Interviewer: The target is a CARDB domain-containing protein from Brevibacillus: MSERKHRTQIVRTTGILQNNLGVALTAHLDLVNLNNDPVEVRVQVLNWGNAVTQTNPVSTLLDITQTLLGNTRMAFNATVPASFHYEVRLSVGCNNDSEGDNVLLTTYGRTAVGGGQVVGLSVLDSQFQTVTVESCF

The starting binder is a nanobody, numbered sequentially along its chain rather than by an antibody scheme: QVQLVESGGGLVQPGGSLRLSCAASGFSLSSQDPNWYRQVPGQGLEWVTSILGSGTTYYADSVKGRFTVSRDNPKSTVSLQMNSLKPEDTGVYYCMAFTHIPDDGFHWGQGTQVTVSS

Predicted complex (target, then binder):
């Protein structure tokens, strides 16, 4: 009796971050697949702009769908304009099966000096929030 | 073997124009997000503009409307047209690129000096 045509996408998100004063050059995304099997992942970095109120992202800074091999780490980088609000999202496959629980993402802002982490723009995997959206990727 | 080389800097009067160029070699610029940064005397490194692989451009508020970034992927170059230059635009301008996929770090040019002075 399962109905599969009403598939919703489970997405993990940082919520809204701000690259205040342009201290970060990029958002660095560090992703690991702890499953034995490959999984398909989608990583997004969304530009929410600087308006006090913004409906929908202004634009997309990164949107990559990638097959991530089992027991494999991969990193992504995205430009984050100075002072813009942005959001990092992770989606794993469709229907949020148990494989998604074993894909971990940490993000941080990277500085020009040594490529170091920006305090306040670091979000560990456990700090991501899970949300449901209407459609799969 | 990856190189970025900036050119086009110089001395210019306030209100003048300059066109900077960044030549890339050792990789395909079409898969990169080129950026321009500047080092202003007495201040840290400041982001100026970005042009994404998609062609979408972003500008710092301080240069929006005066600067235009463009890319020529067949020639592996990125250009920065700077109009209505002000003394506060003085600095060393750096081209930077990175790949979206891992282990690349930032690729920086050596910089080109822009001086806006009477």
């Amino acid at each position: 009796m399962s109905e599969r045509k009403h598939r919703t996408q489970i997405v993990r998100t940082t919520g809204i971050l701000q690259n205040n004063l342009g201290v970060a050059l990029t958002a660095h995304l560090d992703l690991v697949n702890l499953n034995n099997d490959p999984v398909e992942v989608r990583v997004q970095v969304l530009n929410w702009g600087n308006a006090v109120t913004q409906t929908n992202p202004v634009s997309t800074l990164l949107d990559i769908t990638q097959t991530l091999l089992g027991n494999t780490r991969m990193a992504f980088n995205a430009t984050v304009p100075a002072s813009f609000h942005y959001e990092v999202r992770l989606s794993v496959g469709c229907n949020n099966d148990s494989e998604g629980d074993n894909v971990l993402l940490t993000t941080y802002g990277r500085t020009a000096v040594g490529g170091g982490q920006v305090v306040g723009l670091s979000v560990l995997d456990s700090q991501f929030q899970t949300v449901t959206v209407e459609s799969c990727f | 073997q990856v190189q970025l080389v900036e050119s086009g800097g110089g001395l210019v009067q306030p209100g003048g124009s300059l066109r900077l160029s960044c030549a890339a070699s050792g990789f395909s610029l079409s898969s990169q997000d080129p950026n321009w940064y500047r080092q202003v005397p007495g201040q840290g490194l400041e982001w100026v503009t970005s042009i994404l692989g998609s062609g979408t451009t972003y500008y710092a508020d301080s240069v929006k409307g005066r600067f235009t970034v463009s890319r020529d992927n067949p020639k592996s170059t990125v250009s920065l047209q700077m109009n209505s230059l002000k003394p506060e635009d003085t600095g060393v301008y750096y081209c930077m690129a990175f790949t979206h996929i891992p282990d690349d770090g930032f690729h920086w040019g050596q910089g080109t000096q822009v001086t806006v002075s009477s």

How does it sit on the target?

Designer: It has no reliably predicted position. The structures and outcomes we discuss all come from a structural model, so they are plausible but unmeasured.

Interviewer: Take Y58L, in the binder's CDR2. Without a settled pose, Y58 has no known partners.

Designer: The variant is predicted to bind better and becomes the running best. A pose emerges, with L58 grazing target N47, S59, L61 and P81. A smaller side chain may let the surfaces meet, though such light contacts explain little.

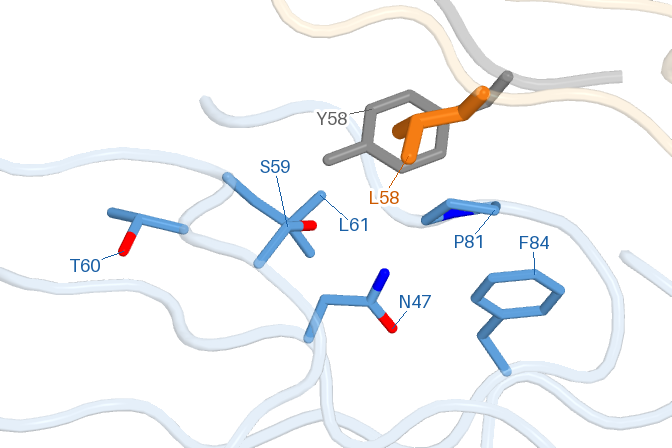
Y58L beside target N47, S59, L61 and P81, with the old side chain gray, the new one orange and target residues blue. Throughout, dashed lines are the polar contacts of just the one model drawn; the text follows the consensus of the predictions, so the two can differ.

Interviewer: What about G53A in CDR2? G53 has no consistent contact with the target.

Designer: Predicted affinity is essentially unchanged, so the running best stands. A53 also finds no partner, and a new hydrogen bond from binder D61 to target N50 brings no evident benefit.

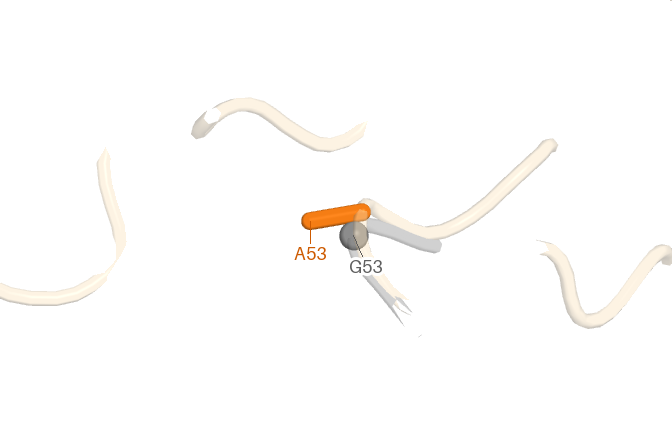
G53A, with no target residue near enough to draw.

Interviewer: In L52Q/T99Q/F106T, CDR2's L52 rests on target L61 and T79. In CDR3, T99 has a backbone hydrogen bond to target N77, and F106 lies against target L25, T26 and R110.

Designer: This is far inferior by the score, and the pose becomes uncertain. Making two hydrophobic contact residues polar probably costs packing, but the three effects can't be separated.

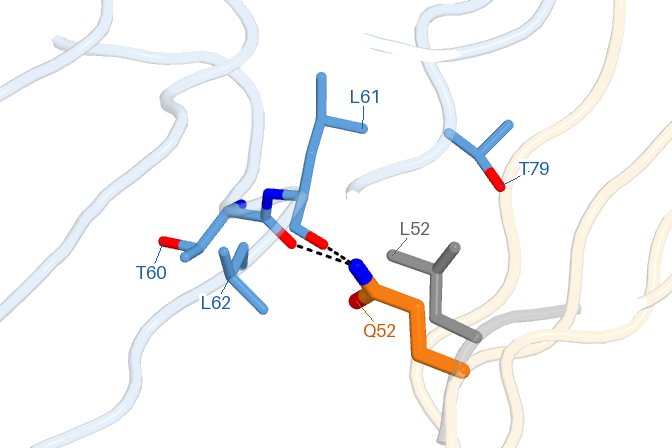
L52Q near target T60, L61, L62 and T79.

Interviewer: And D33G in CDR1, where the aspartate hydrogen-bonds to target T79?

Designer: It is predicted to bind worse and is dropped. Glycine makes no stable contact, binder L52 leaves target T79, and binder P102 leaves target F76 and N77. The hydrogen bond may help position the neighboring loops.

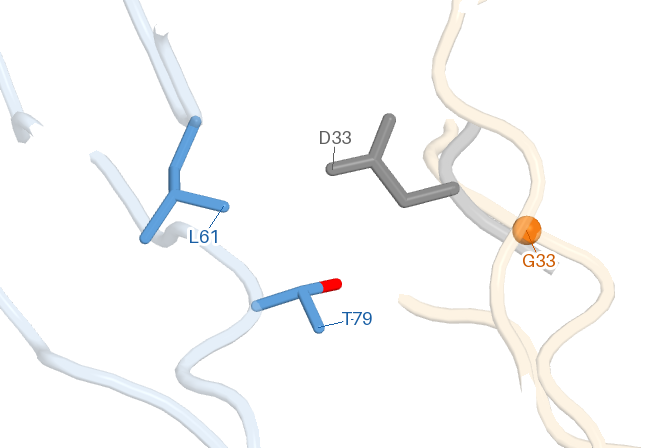
D33G near target L61 and T79.

Interviewer: D33T/D104S/F106L changes that same aspartate, the unengaged CDR3 residue D104, and the ring against target L25, T26 and R110.

Designer: Predicted affinity decreases sharply, and no dependable pose remains. Two contact residues change at once, so either could be responsible.

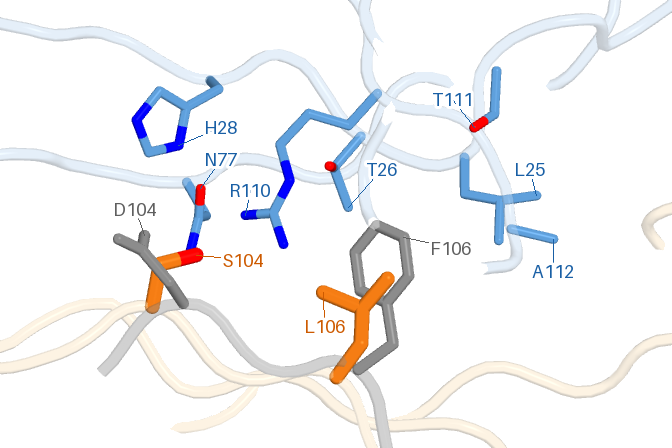
F106L and D104S, overlaid on the earlier pose, near target L25, T26, H28 and R110.

Interviewer: How does D33L/F98Y/P102F fare? Besides D33's bond to target T79, CDR3's F98 covers target T26, N77, A78 and T79, and P102 meets target A75, F76 and N77.

Designer: It is computed to be highly unfavorable, with no clear placement. Leucine can't supply the side-chain hydrogen bond, and the other two mutations add bulk where the fit may already be close.

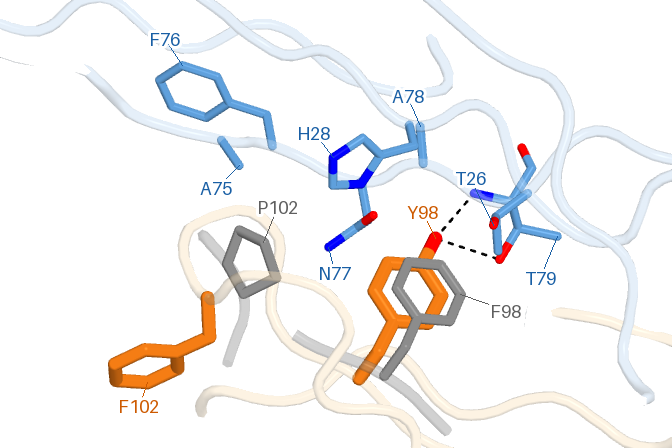
F98Y and P102F near target T26 and A75 through T79.

Interviewer: Consider L58G/I101N/F106Y. L58 has its light contacts, CDR3's I101 leans on target F76, and F106 lies on target L25, T26 and R110.

Designer: The variant is predicted to bind much worse and loses its defined pose. Asparagine is a poor partner for a phenyl ring, and glycine removes a side chain altogether, but no mutation is isolated.

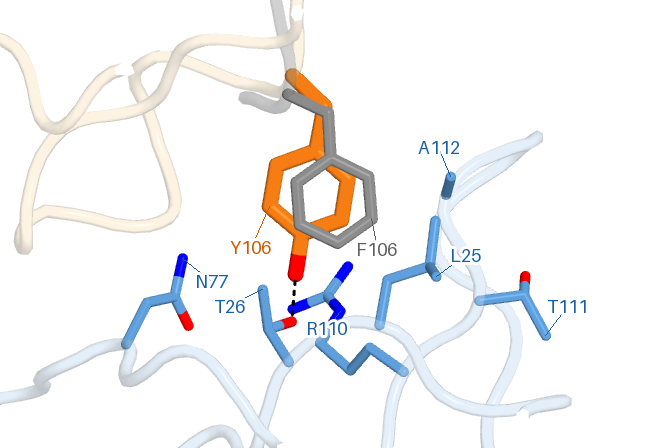
F106Y near target L25, T26, R110, T111 and A112.

Interviewer: What does F106L do alone, at that patch of target L25, T26 and R110?

Designer: Predicted affinity decreases steeply, and the model can't place the binder with confidence. Leucine is still hydrophobic, so the patch probably needs a broad, flat ring. This mutation could account for the D33T/D104S/F106L result by itself.

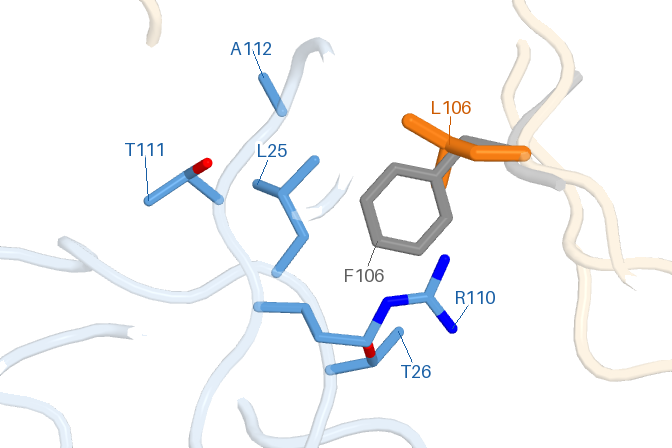
F106L, overlaid on the earlier pose, near target L25, T26 and R110.

Interviewer: In T56Y/F98Y/G105L, CDR2's T56 brushes target S59, F98 covers target T26 and N77 through T79, and CDR3's G105 just reaches target R110.

Designer: It is far inferior by the score, again without a trustworthy pose. All three residues grow, so crowding is plausible. F98Y has now appeared in two poor variants, though never alone.

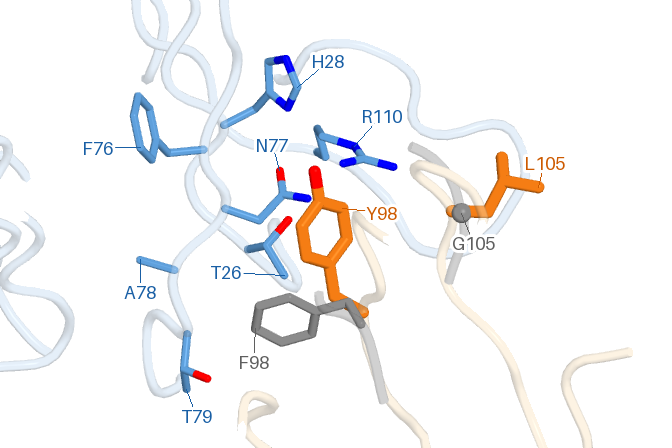
F98Y and G105L, overlaid on the earlier pose, near target T26, N77, T79 and R110.

Interviewer: Then T56L/T99L/P102G? T56 skims target S59, T99 bonds through its backbone to target N77, and P102 sits against target A75 through N77.

Designer: This is predicted to bind much better and becomes the running best. L56 packs on target S59, and L99 keeps the backbone bond. G102 hydrogen-bonds to the backbone of target A75 and to N77. Binder I101 gains target M74, while binder D103 forms a salt bridge with target R73, despite nearing the like-charged target D30.

Glycine has the backbone NH that proline lacks, and its flexibility may let CDR3 lie along the target strand. That is an inference, since the three mutations come together.

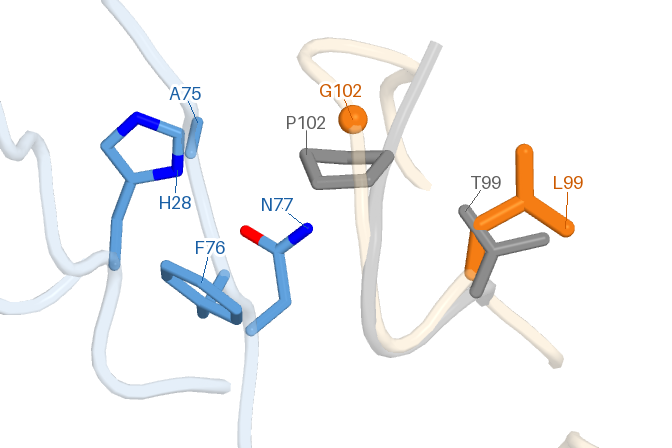
P102G and T99L near target H28, A75, F76 and N77.

Interviewer: On that background, L56R/L58F/F98Q alters the packing on target S59, the light touches around target L61 and P81, and the ring over target T26 and N77 through T79.

Designer: The combination is computed to be strongly unfavorable. R56 still meets target S59, and F58 packs on target P81 and F84. Q98 hydrogen-bonds to target T26 and touches N77, but gives up A78 and T79. The lost aromatic coverage may outweigh those additions.

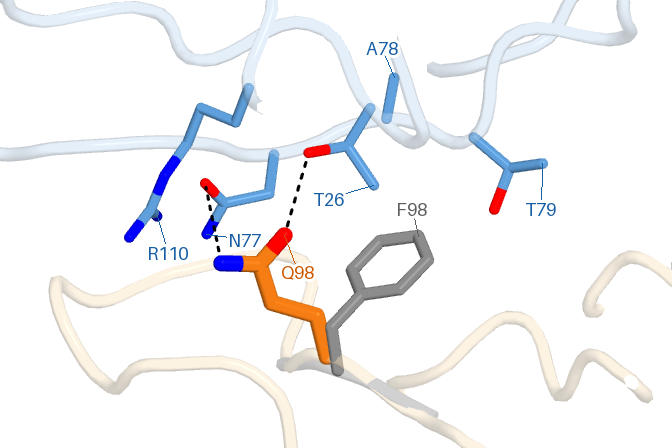
F98Q near target T26, N77, A78 and T79.

Interviewer: What of D33T/L99N/F106Y? D33 bonds to target T79, L99's backbone to target N77, and F106 now spans target L25, T26 and R110 through A112.

Designer: It is about level by the score and isn't kept. T33 only grazes target T79, but binder N35 picks up a hydrogen bond there, perhaps compensating. N99 retains the backbone bond, and Y106 adds hydrogen bonds to target T26, R110 and T111. Against that, binder L52 loses target T79 and binder H100 loses target L62, so gains and losses may cancel.

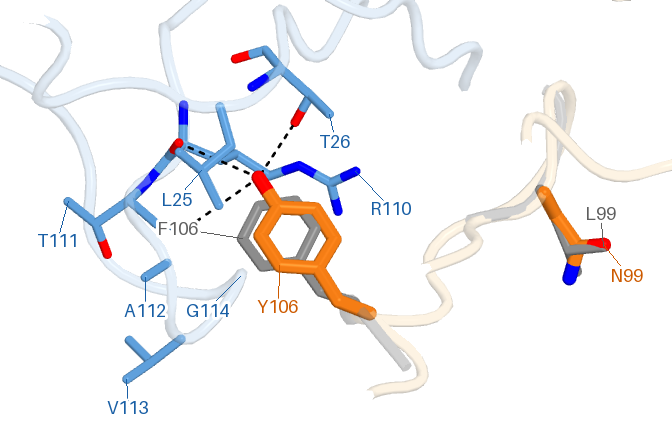
F106Y and L99N, with target L25, T26 and R110 through G114.

Interviewer: I101V trims a side chain that touches target I64, M74 and F76. What happens?

Designer: Predicted affinity holds steady, and the running best stays. Valine keeps target M74 and F76 but loses I64, while binder L58 settles closer to target P81. The smaller hydrophobic group seems sufficient.

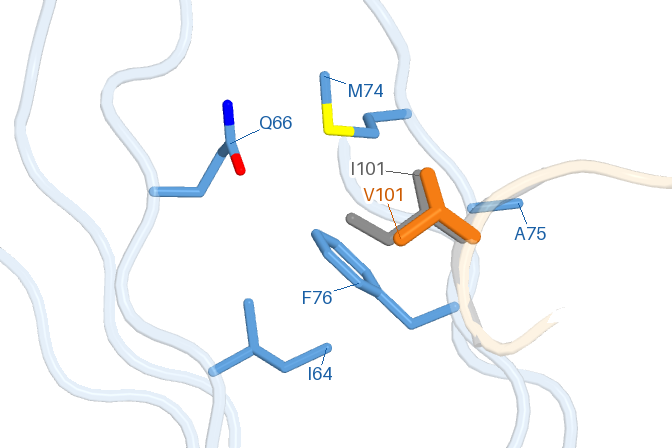
I101V near target I64, M74 and F76.

Interviewer: G102M/D103W/G105W replaces the glycine bonded to target A75 and N77, the aspartate paired with target R73, and the glycine beside target R110.

Designer: It is predicted to bind far worse. M102 loses both hydrogen bonds, W103 trades the salt bridge for packing on target R73, and W105 finds no lasting contact. Binder D104 gains a salt bridge with target R110, but the added bulk probably pushes the loop off the strand.

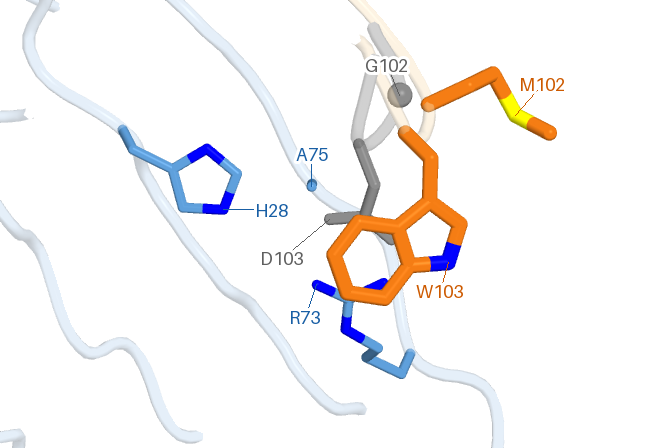
D103W and G102M near target H28, R73 and A75.

Interviewer: And D33Y/G102P/D104E? D33 bonds to target T79, G102 to target A75 and N77, and D104 lightly touches target R110.

Designer: Predicted affinity decreases greatly, and the pose is no longer secure. Proline removes the backbone NH again, and tyrosine may be too large at 33. Proline allowed a pose earlier, so it may not be the whole explanation.

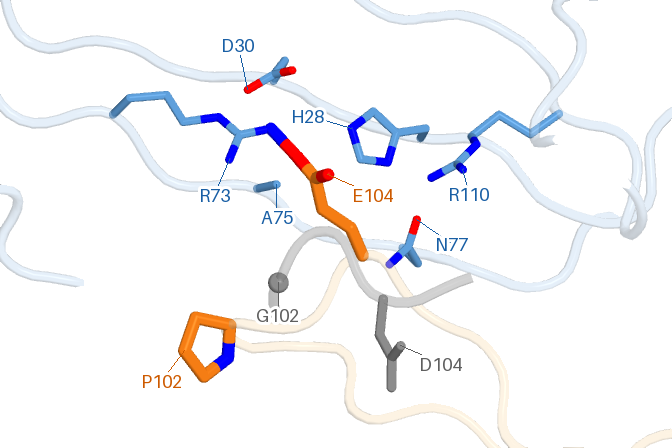
G102P and D104E near target R73, A75, N77 and R110.

Interviewer: What about F106Y by itself, where phenylalanine covers target L25, T26 and R110 through A112?

Designer: It is computed to be neutral and isn't carried forward. Tyrosine keeps that packing and adds hydrogen bonds to target T26 and R110, which may merely repay the cost of taking its hydroxyl out of water. Together with the leucine result, this suggests the ring is what counts.

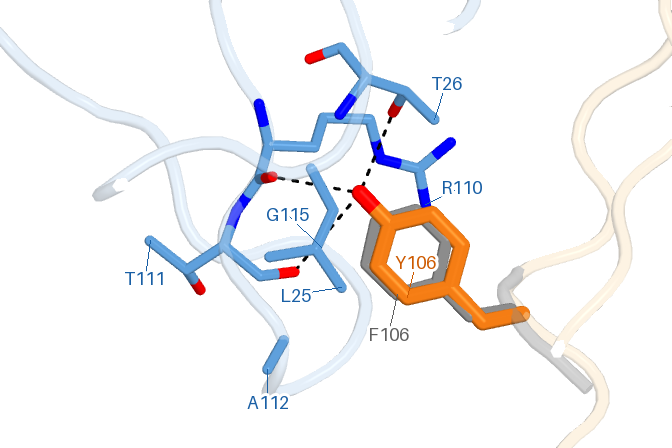
F106Y near target L25, T26, R110, T111 and A112.

Interviewer: In S31N/H100L/I101V, CDR1's S31 has no regular partner. CDR3's H100 packs on target L62 and pairs backbones with target N77, and I101 touches target I64, M74 and F76.

Designer: The variant is superior by the score and becomes the running best. N31 stays unengaged, L100 keeps both of histidine's contacts, and V101 holds target M74 and F76. Binder D103 gains a salt bridge with target R110. Since I101V alone is neutral, a better hydrophobic match between L100 and target L62 is a plausible reason, though unproven.

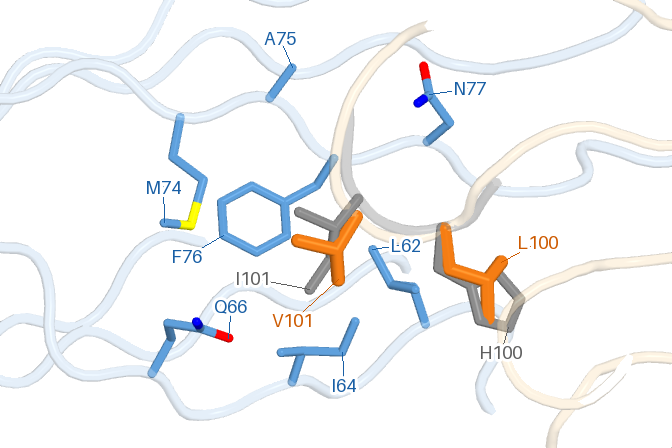
I101V and H100L near target L62, M74, F76 and N77.

Interviewer: How about L58F/L99F/G102V? L58 lightly touches target N47, S59, L61 and P81, L99 bonds to target N77, and G102 to target A75 and N77.

Designer: It is computed to be very unfavorable. F58 packs on target L61, P81 and F84, and F99 keeps its backbone bond. V102 touches target M74 and keeps the A75 bond but loses N77. Binder Y37 and W108 gain target A112, while binder W47, D103 and W108 lose target P81, R110 and L25, respectively. The larger side chains seem to shift the whole binder.

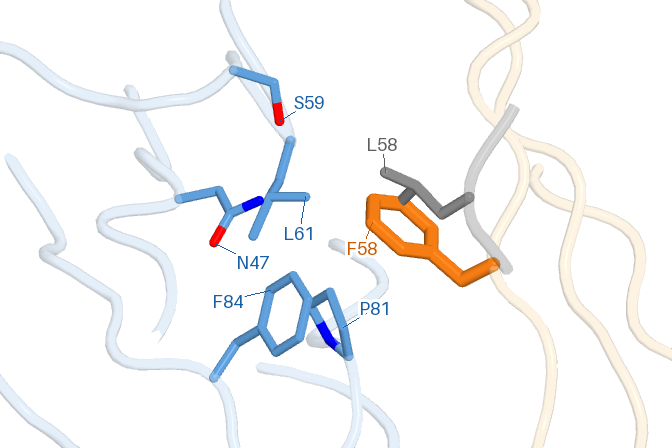
L58F near target N47, S59, L61, P81 and F84.

Interviewer: Which design comes out best overall?

Designer: The one carrying S31N/T56L/Y58L/T99L/H100L/I101V/P102G. It has a confidently modelled interface and is predicted to bind far better than the start.

Its sequence is: QVQLVESGGGLVQPGGSLRLSCAASGFSLSNQDPNWYRQVPGQGLEWVTSILGSGLTLYADSVKGRFTVSRDNPKSTVSLQMNSLKPEDTGVYYCMAFLLVGDDGFHWGQGTQVTVSS

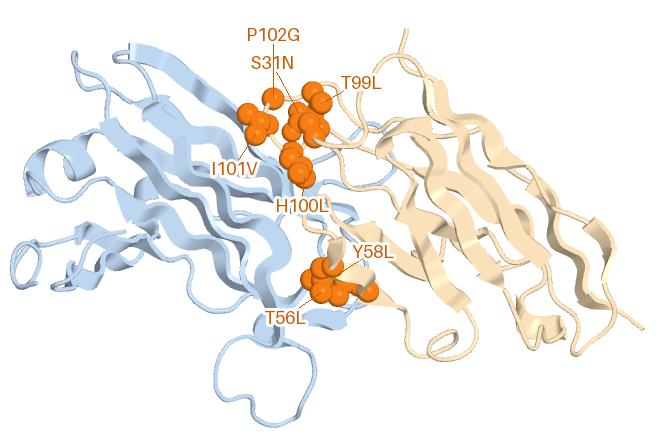
The final complex, with the target pale blue, the binder pale orange and side chains that differ from the start as orange spheres.

Interviewer: So what does this target want from a binder?

Designer: The predictions favor a CDR3 that lies along the target strand from M74 to T79, with backbone hydrogen bonds from binder positions 99, 100 and 102. They favor glycine at 102, modest hydrophobic side chains at 100 and 101 against target L62, M74 and F76, and aspartate at 103 near target R110. Phenylalanine at 98 and an aromatic ring at 106 cover the area around target T26, while binder Y37, M96 and W108 surround target L25.

Outside CDR3, the model favors a hydrogen-bonding partner for target T79, supplied by binder D33, and leucines at 52, 56 and 58, with binder W47 on target P81 and A82. It argues against losing the ring at 106 or stripping 33 to glycine. Less certainly, because the mutations come in groups, it disfavors bulk at 58, 102 and 105, and polar replacements at 52, 98 and 101.